User: The target is a DUF2171 domain-containing protein from Candidatus Aminicenantes bacterium.
Target sequence: MNKETLKKGTRIFYGGDMANDEGFGTITSQQTDKFGDFLTIKMDDGREFKSLTPALFSEEYLGHGGTRWVTKEAWEIFRKKTFARFIESAKATK
Starting binder, a 94-residue minibinder: SLLARVRRAFSAAKTEDEAQDVFIRFLLTLERKRIAHPAEDENGRFVLEIPASSSGGERVRKRAALKRLLEEAARNAAYPELKEGLRLYIEKHF

Co-folded model of the target and the binder:
């Protein structure tokens, strides 16, 4: 993802994995050195993730299977779409 | 307990936005616990699929756990469209 989108203050969603719970957080820093761009994220539950790269972020949350880091806005689009699909499918005839 | 957490979370979700959030986070929890994950049936409709890697005994236990968790969510869901969607899903698949 573009580092200009991933600035300090950007709200994000982490999809979690088997060892780590999902949740919302905020980018607290973006640092650039000779090895590239690095992010620090403070989660709302107090967890801190350091040395993340912009490449870990997707512009869309597509569900499980590798999509772990997105903006809050991308998560909200996915959540709304998936909920609507669930409701539509539940109401569909057998 | 997970059932108690499901009860509290679904009871607390009173707006559409909250209902979408609680439902999607419930799906993430099912996946992390390897109980079930979102998939599509032969008509492209939303289903919850027990992992193919599960043994026959595991599948029986996971199906029972999934049913129990969905029933708890449906019993306690405060948002009417979510509650009805859960009830219809359970009726169709169990």
């Amino acid at each position: 993802m573009n580092k200009e989108t991933l600035k300090k203050g950007t709200r994000i969603f982490y999809g979690g994995d088997m060892a780590n719970d999902e949740g919302f957080g905020t980018i607290t820093s973006q640092q650039t050195d000779k090895f590239g761009d690095f992010l620090t994220i403070k989660m709302d539950d107090g967890r801190e993730f350091k040395s993340l790269t912009p490449a870990l972020f997707s512009e869309e949350y597509l569900g499980h299977g590798g999509t772990r880091w997105v903006t809050k806005e991308a998560w909200e689009i996915f959540r709304k779409k998936t909920f609507a699909r669930f409701i539509e499918s539940a109401k569909a005839t057998k | 307990s997970l059932l108690a957490r499901v009860r509290r979370a679904f009871s607390a979700a009173k707006t559409e936005d909250e209902a979408q959030d609680v439902f999607i986070r419930f799906l993430l929890t099912l996946e992390r616990k390897r109980i079930a994950h979102p998939a599509e049936d032969e008509n492209g409709r939303f289903v919850l699929e027990i992992p193919a890697s599960s043994s026959g005994g595991e599948r029986v236990r996971k199906r029972a756990a999934l049913k129990r968790l969905l029933e708890e969510a449906a019993r306690n869901a405060a948002y009417p469209e979510l509650k009805e969607g859960l009830r219809l899903y359970i009726e169709k698949h169990f």
Could histidine in place of the binder's Phe46, on strand 2, weaken the interaction with the target?

Model: Every structure and binding effect discussed here is inferred by computation, not observed in an experiment. As for this mutation, weakening is unlikely; binding is predicted to stay similar, so the starting design remains the parent. Phe46 packs against the target's Phe86, and its backbone hydrogen-bonds to Ser89. His46 keeps both contacts. Histidine is also aromatic, which may be why the swap is tolerated.

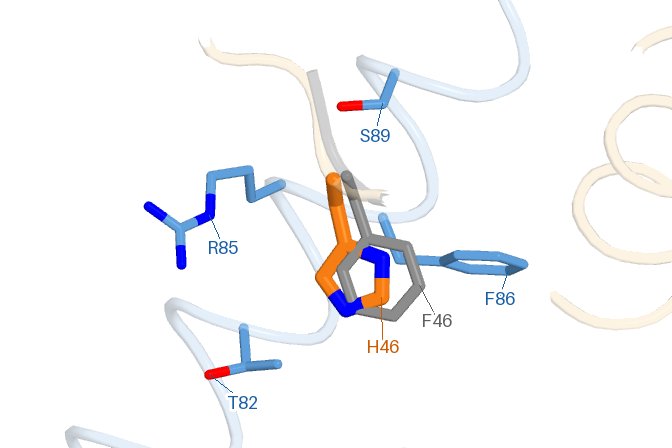
Histidine in place of Phe46, with the old side chain gray, the new one orange, and the target's Thr82, Arg85, Phe86 and Ser89 blue. Dashes in these pictures mark polar contacts in a single prediction; the discussion ignores those that don't recur across predictions.

User: Evaluate how glutamate in place of Asp21, on helix 2, affects the binder compared with the parent.

Model: It probably outperforms the parent, and it becomes the new one. Asp21 packs on the target's Arg79 and forms a salt bridge with it. Glu21 keeps that pairing and adds a hydrogen bond to Trp75, along with packing on Trp75 and Phe24. The likely reason is length: glutamate carries the same charge on a longer side chain, so it can reach more of the target.

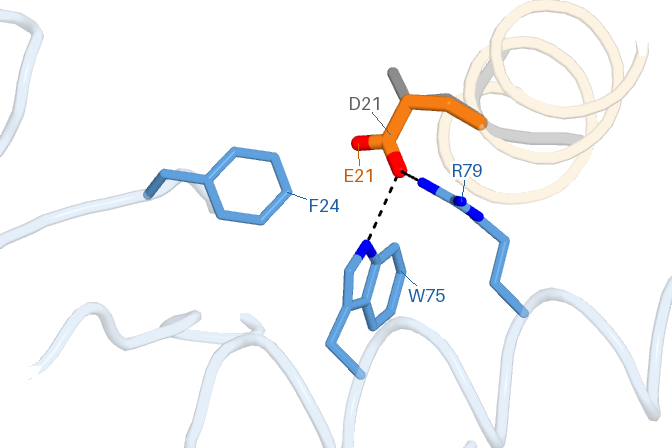
Glutamate in place of Asp21, near the target's Phe24, Trp75 and Arg79.

User: Does methionine in place of Ala19, also on helix 2, disrupt the association?

Model: No, association is predicted to be essentially unaffected, and the parent stays. Ala19 touches the target's Phe83, and Met19 touches the same residue and no other. Nearby, Glu81 loses its salt bridge with Lys91 but gains packing on Phe83, while Gln20 loses its contact with Lys80. The extra bulk seems to find no new partner.

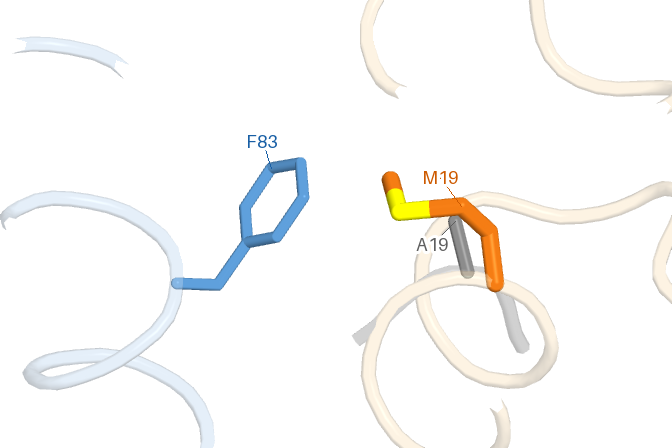
Methionine in place of Ala19, beside the target's Phe83.

User: Could alanine in place of Gly85, on helix 4, weaken the interaction?

Model: Unlikely; the prediction is for similar binding, with the parent retained. Gly85 has only glancing contact with the target's Phe86, Ile87 and Ala90. Ala85 packs on Phe86 and Ile87, and the neighboring Leu82 now reaches Phe86 too. A single methyl group is a small apolar addition, which may be why the gain in contact doesn't register as better binding.

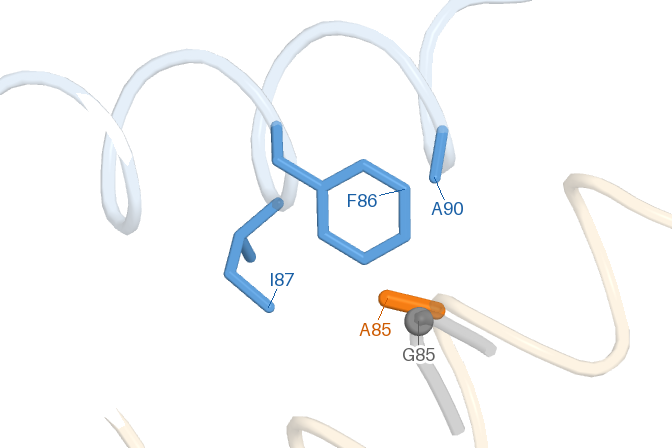
Alanine in place of Gly85, near the target's Phe86, Ile87 and Ala90.

User: Evaluate phenylalanine in place of Leu86, one position further along helix 4.

Model: It probably matches the parent, which is kept. Both side chains pack on the target's Phe86. In the mutant, Phe23 also meets Thr82, and Leu82 meets Phe86. One hydrophobic residue is replacing another here, so an aromatic ring appears to do the same job as leucine.

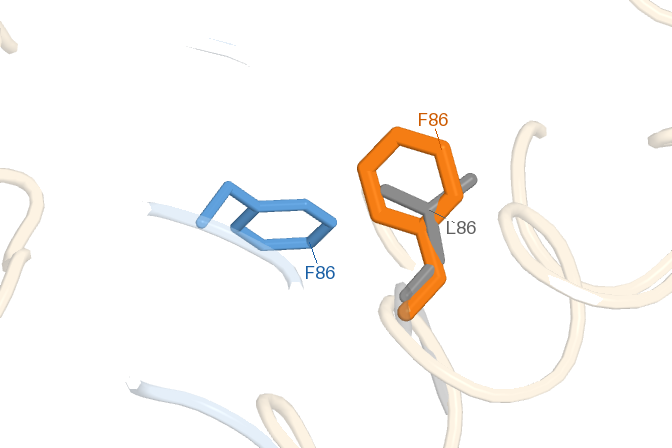
Phenylalanine in place of Leu86, against the target's Phe86.

User: Does phenylalanine in place of Arg34, in a loop, disrupt the association?

Model: No, the model expects little change, and the parent carries on. Arg34 rests against the target's Met18, and Phe34 does the same. Arginine's charge has no salt-bridge partner here, so losing it may cost little. Elsewhere, Arg32 gains contact with the target's Asp17 while Ala19 loses Phe83.

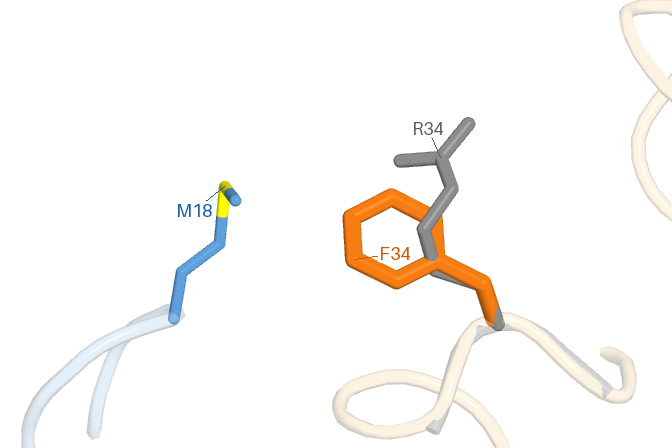
Phenylalanine in place of Arg34, near the target's Met18.

User: Now two mutations on strand 1: asparagine in place of His37 and tryptophan in place of Glu40. Could the pair weaken the interaction?

Model: Probably not; predicted binding is about the same, and the parent stands. Asn37 loses His37's contact with the target's His64. Trp40 still packs on Arg85 but, being uncharged, gives up Glu40's salt bridge with it. Neither loss shows up as a cost, though the pair can't reveal whether one effect offsets the other.

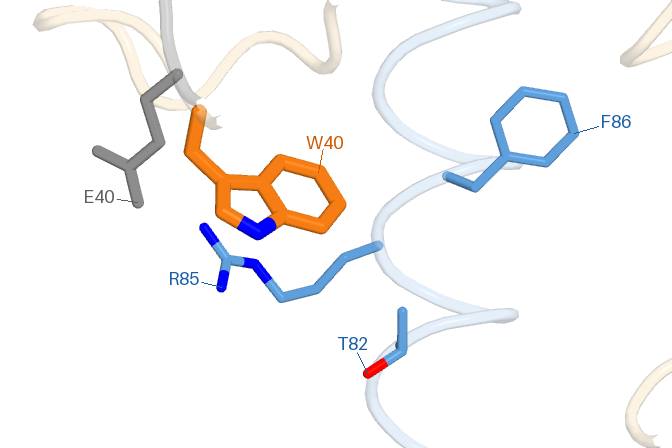
Tryptophan in place of Glu40, near the target's Thr82, Arg85 and Phe86.

User: Evaluate another pair: valine in place of Ile24, on helix 2, and arginine in place of Lys83, on helix 4.

Model: The double mutant probably outperforms the parent and replaces it. Val24 keeps all of Ile24's partners on the target: Trp75, Phe78, Arg79 and Thr82. Residue 83 has no steady target contact before or after, and His37 loses its contact with His64. These contacts don't explain the gain, and the pair can't show which mutation brings it.

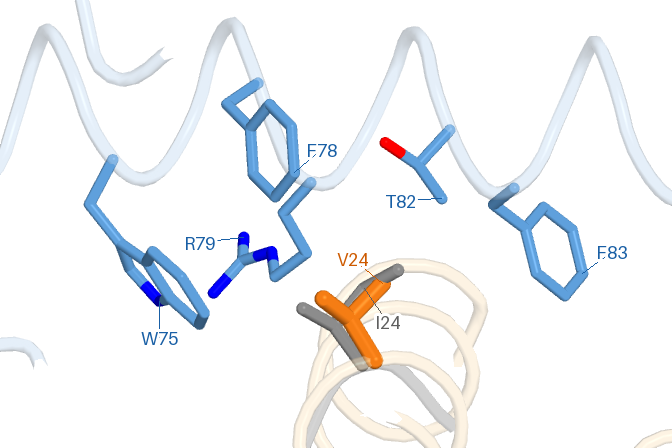
Valine in place of Ile24, among the target's Trp75, Phe78, Arg79, Thr82 and Phe83.

User: Does glutamine in place of Phe23, on helix 2, disrupt the association?

Model: No, association is predicted to hold at about the same level, and the parent is unchanged. Phe23 packs on the target's Phe83 and Phe86, and Gln23 still covers both. Glu21 loses its packing on Arg79, while Arg45 gains a hydrogen bond to the backbone of Lys94. Preserved contact may be why a polar side chain is tolerated here.

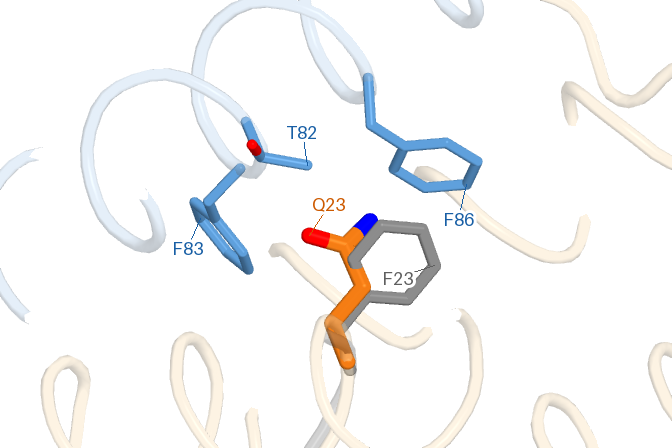
Glutamine in place of Phe23, near the target's Thr82, Phe83 and Phe86.

User: Could lysine in place of Val24, together with glutamine in place of Arg32, weaken the interaction? Both are on helix 2.

Model: Yes, the pair likely weakens it, so the parent stays. Lys24 touches the same four residues as Val24, but brings a positive charge close to the target's Arg79 and into largely apolar surroundings. Gln32 swaps Arg32's salt bridges with the target's Asp21 and Glu22 for a hydrogen bond to the backbone of Gly15 and Gly16. The binder's Asp17 also loses its salt bridge with Arg79. Either mutation could be responsible.

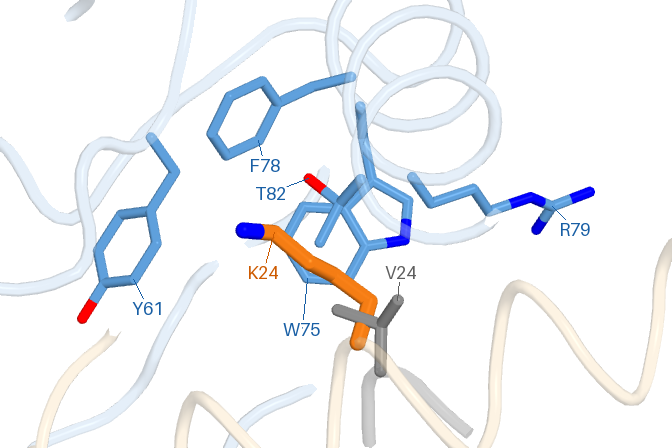
Lysine in place of Val24, among the target's Tyr61, Trp75, Phe78, Arg79 and Thr82.

User: Evaluate methionine in place of Lys92, near the end of helix 4.

Model: It probably matches the parent, which remains in place. Lys92's side chain hydrogen-bonds to the backbone of the target's Ser89, Ala90 and Ala92. Met92 can't replace those bonds and makes no steady contact, and Arg45 loses Ala92 as well. The lysine's hydrogen bonds thus appear to add little to predicted binding.

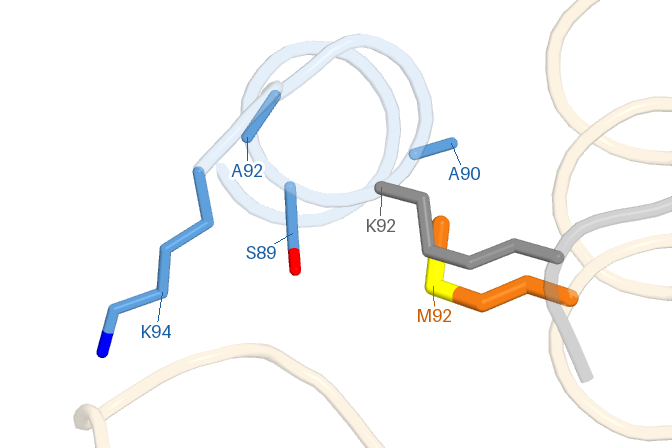
Methionine in place of Lys92, near the target's Ser89, Ala90, Ala92 and Lys94.

User: Does that same methionine in place of Lys92, now combined with valine in place of Ala39 on strand 1, disrupt the association?

Model: No, association is again predicted to be much the same, and the parent is kept. Val39 barely meets the target's Arg85 and loses the backbone hydrogen bond that Ala39 makes to it. Glu40's salt bridge with Arg85 goes too. Met92 now packs on Thr93. This edge of the interface seems able to lose several polar contacts at little predicted cost.

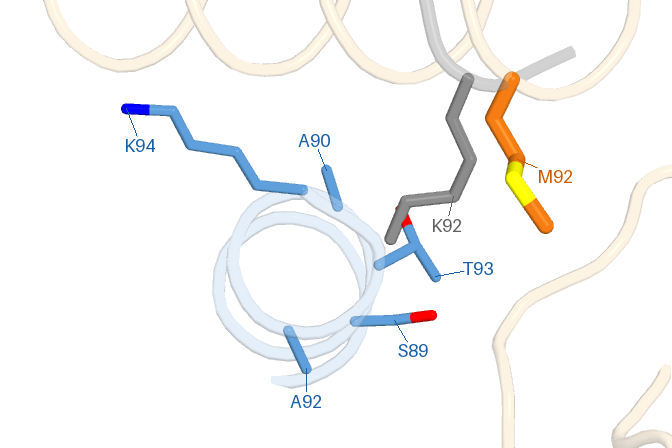
Methionine in place of Lys92, from the double mutant, near the target's Ser89, Ala90, Ala92, Thr93 and Lys94.

User: Could arginine in place of Glu81, on helix 4, weaken the interaction?

Model: Unlikely; it should stay similar, and the parent holds. Glu81 packs on the target's Ile87 and pairs with Lys91. Arg81 reverses the charge, so that salt bridge is lost, leaving only slight contact with Phe83 and Ile87. Glu16 picks up packing on Phe83, which may help compensate.

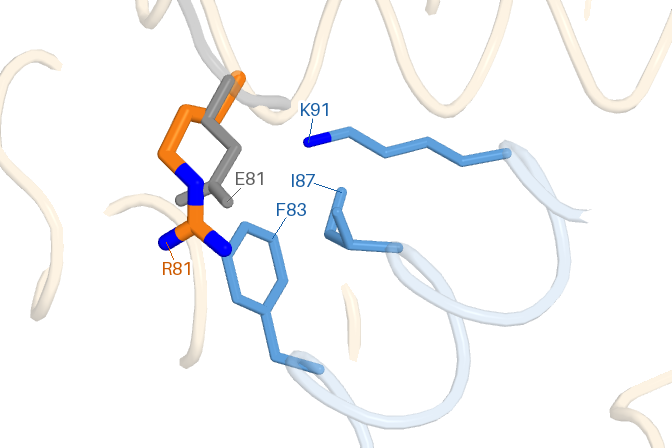
Arginine in place of Glu81, near the target's Phe83, Ile87 and Lys91.

User: Evaluate tryptophan in place of Arg25, on helix 2.

Model: It probably underperforms the parent, which stays. Arg25 packs on the target's Phe13, Glu22 and Trp75 and forms a salt bridge with Glu22. Trp25 keeps none of this, and Glu21 loses Phe24. The likely problem is that tryptophan has no positive charge to pair with Glu22.

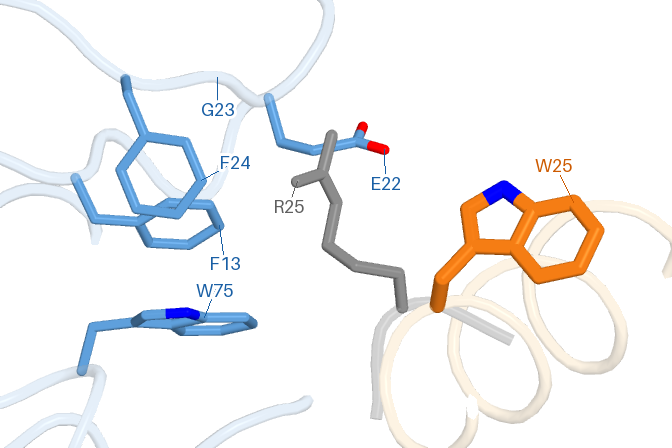
Tryptophan in place of Arg25, near the target's Phe13, Glu22, Gly23, Phe24 and Trp75.

User: Does leucine in place of Val24 disrupt the association?

Model: No, association is predicted to be promoted, and this mutant becomes the parent. Leu24 packs on the same Trp75, Phe78, Arg79 and Thr82, so its own list of partners doesn't explain the gain. Elsewhere, Glu31 gains a salt bridge with the target's Arg68 and His37 regains His64, while Arg25 loses Trp75 and Ala39 loses its backbone bond to Arg85. The new salt bridge may contribute.

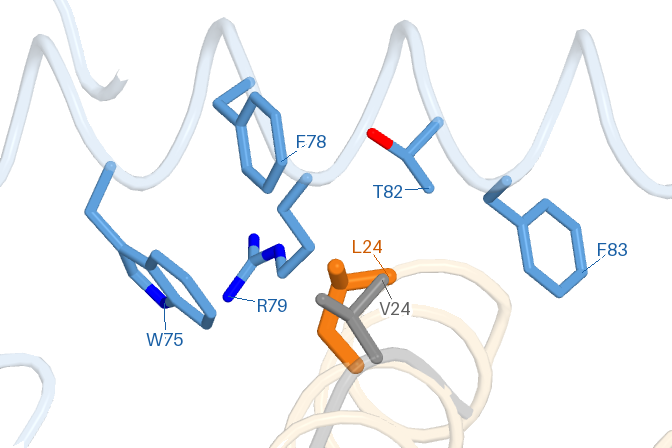
Leucine in place of Val24, among the target's Trp75, Phe78, Arg79, Thr82 and Phe83.

User: Could serine in place of Glu21 weaken the interaction?

Model: Yes, and by a large margin in the prediction; the parent stays. Glu21 has its salt bridge with Arg79, its hydrogen bond to Trp75 and its packing on Phe24. Ser21 is left with faint contact to Trp75 and Arg79. Serine is short and uncharged, which probably accounts for the loss. A new hydrogen bond from Gln20 to Arg79 doesn't make up for it.

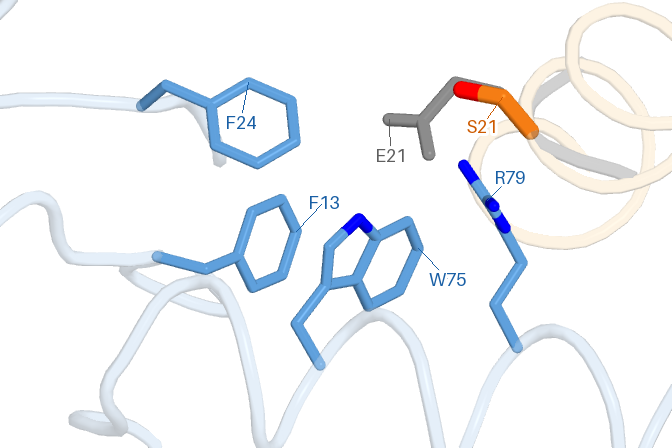
Serine in place of Glu21, near the target's Phe13, Phe24, Trp75 and Arg79.

User: Evaluate aspartate in place of Glu21 combined with alanine in place of Glu31, both on helix 2.

Model: The pair probably underperforms the parent, which is retained. Asp21 keeps the salt bridge with Arg79 and the hydrogen bond to Trp75, but loses its packing on Trp75 and Phe24. Ala31 gives up Glu31's hydrogen bond to His64 and salt bridge with Arg68, since it has no charged or polar group. Both changes remove contacts, and the cost can't be divided between them.

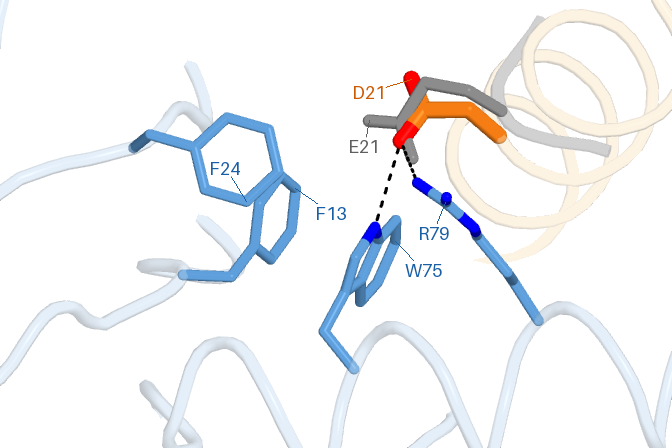
Aspartate in place of Glu21, near the target's Phe13, Phe24, Trp75 and Arg79.

User: Does arginine in place of the binder's Asp17, at the start of the helix 2 contacts, disrupt the association?

Model: Yes, association is predicted to be disrupted, and the parent stands. Asp17 only grazes the target's Arg79 in this parent, but Arg17 sets a like charge close to it. Repulsion is the probable reason. Gln20 gains a hydrogen bond to Arg79, while Arg25 loses Phe13.

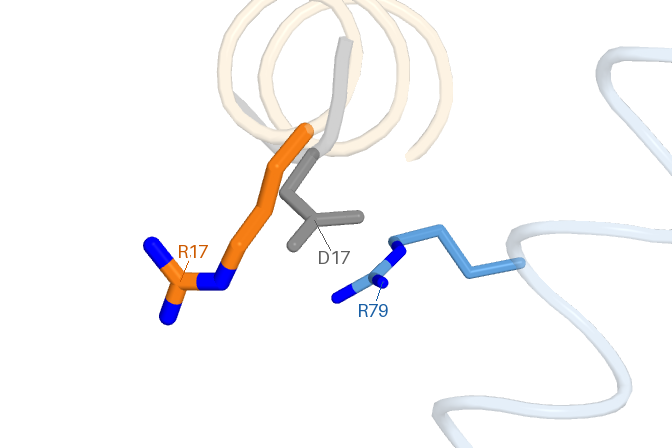
Arginine in place of Asp17, near the target's Arg79.

User: Which design is the best overall, then?

Model: It is the parent just used, with glutamate at 21, leucine at 24 and arginine at 83. It is predicted to bind far better than the starting design, and its modelled interface is confident.
Final design: SLLARVRRAFSAAKTEDEAQEVFLRFLLTLERKRIAHPAEDENGRFVLEIPASSSGGERVRKRAALKRLLEEAARNAAYPELREGLRLYIEKHF

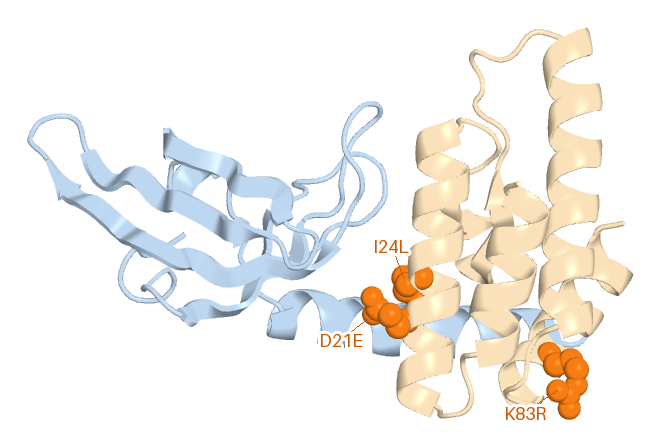
The whole final complex, with the target pale blue, the binder pale orange, and side chains that differ from the start shown as orange spheres.

User: What does this target want from a binder?

Model: The predictions favor a helix 2 that matches charge and greasiness to the surface it meets. Position 21 wants a long, negative side chain: glutamate reaches Arg79, Trp75 and Phe24, and serine is far worse. Position 24 wants an aliphatic one, with leucine favored over valine; lysine there looks unwise, though it was only modelled alongside the loss of Arg32. Position 25 wants arginine, facing Glu22. Keeping Arg32 and Glu31 is sensible, but neither was tested alone. Avoid positive charge at 17, near Arg79.

The other positions tested are more forgiving. Position 23 accepts phenylalanine or glutamine, 46 phenylalanine or histidine, and 86 leucine or phenylalanine. Positions 19, 34, 81, 85 and 92 also tolerate the changes modelled, so they are less promising places to seek large gains.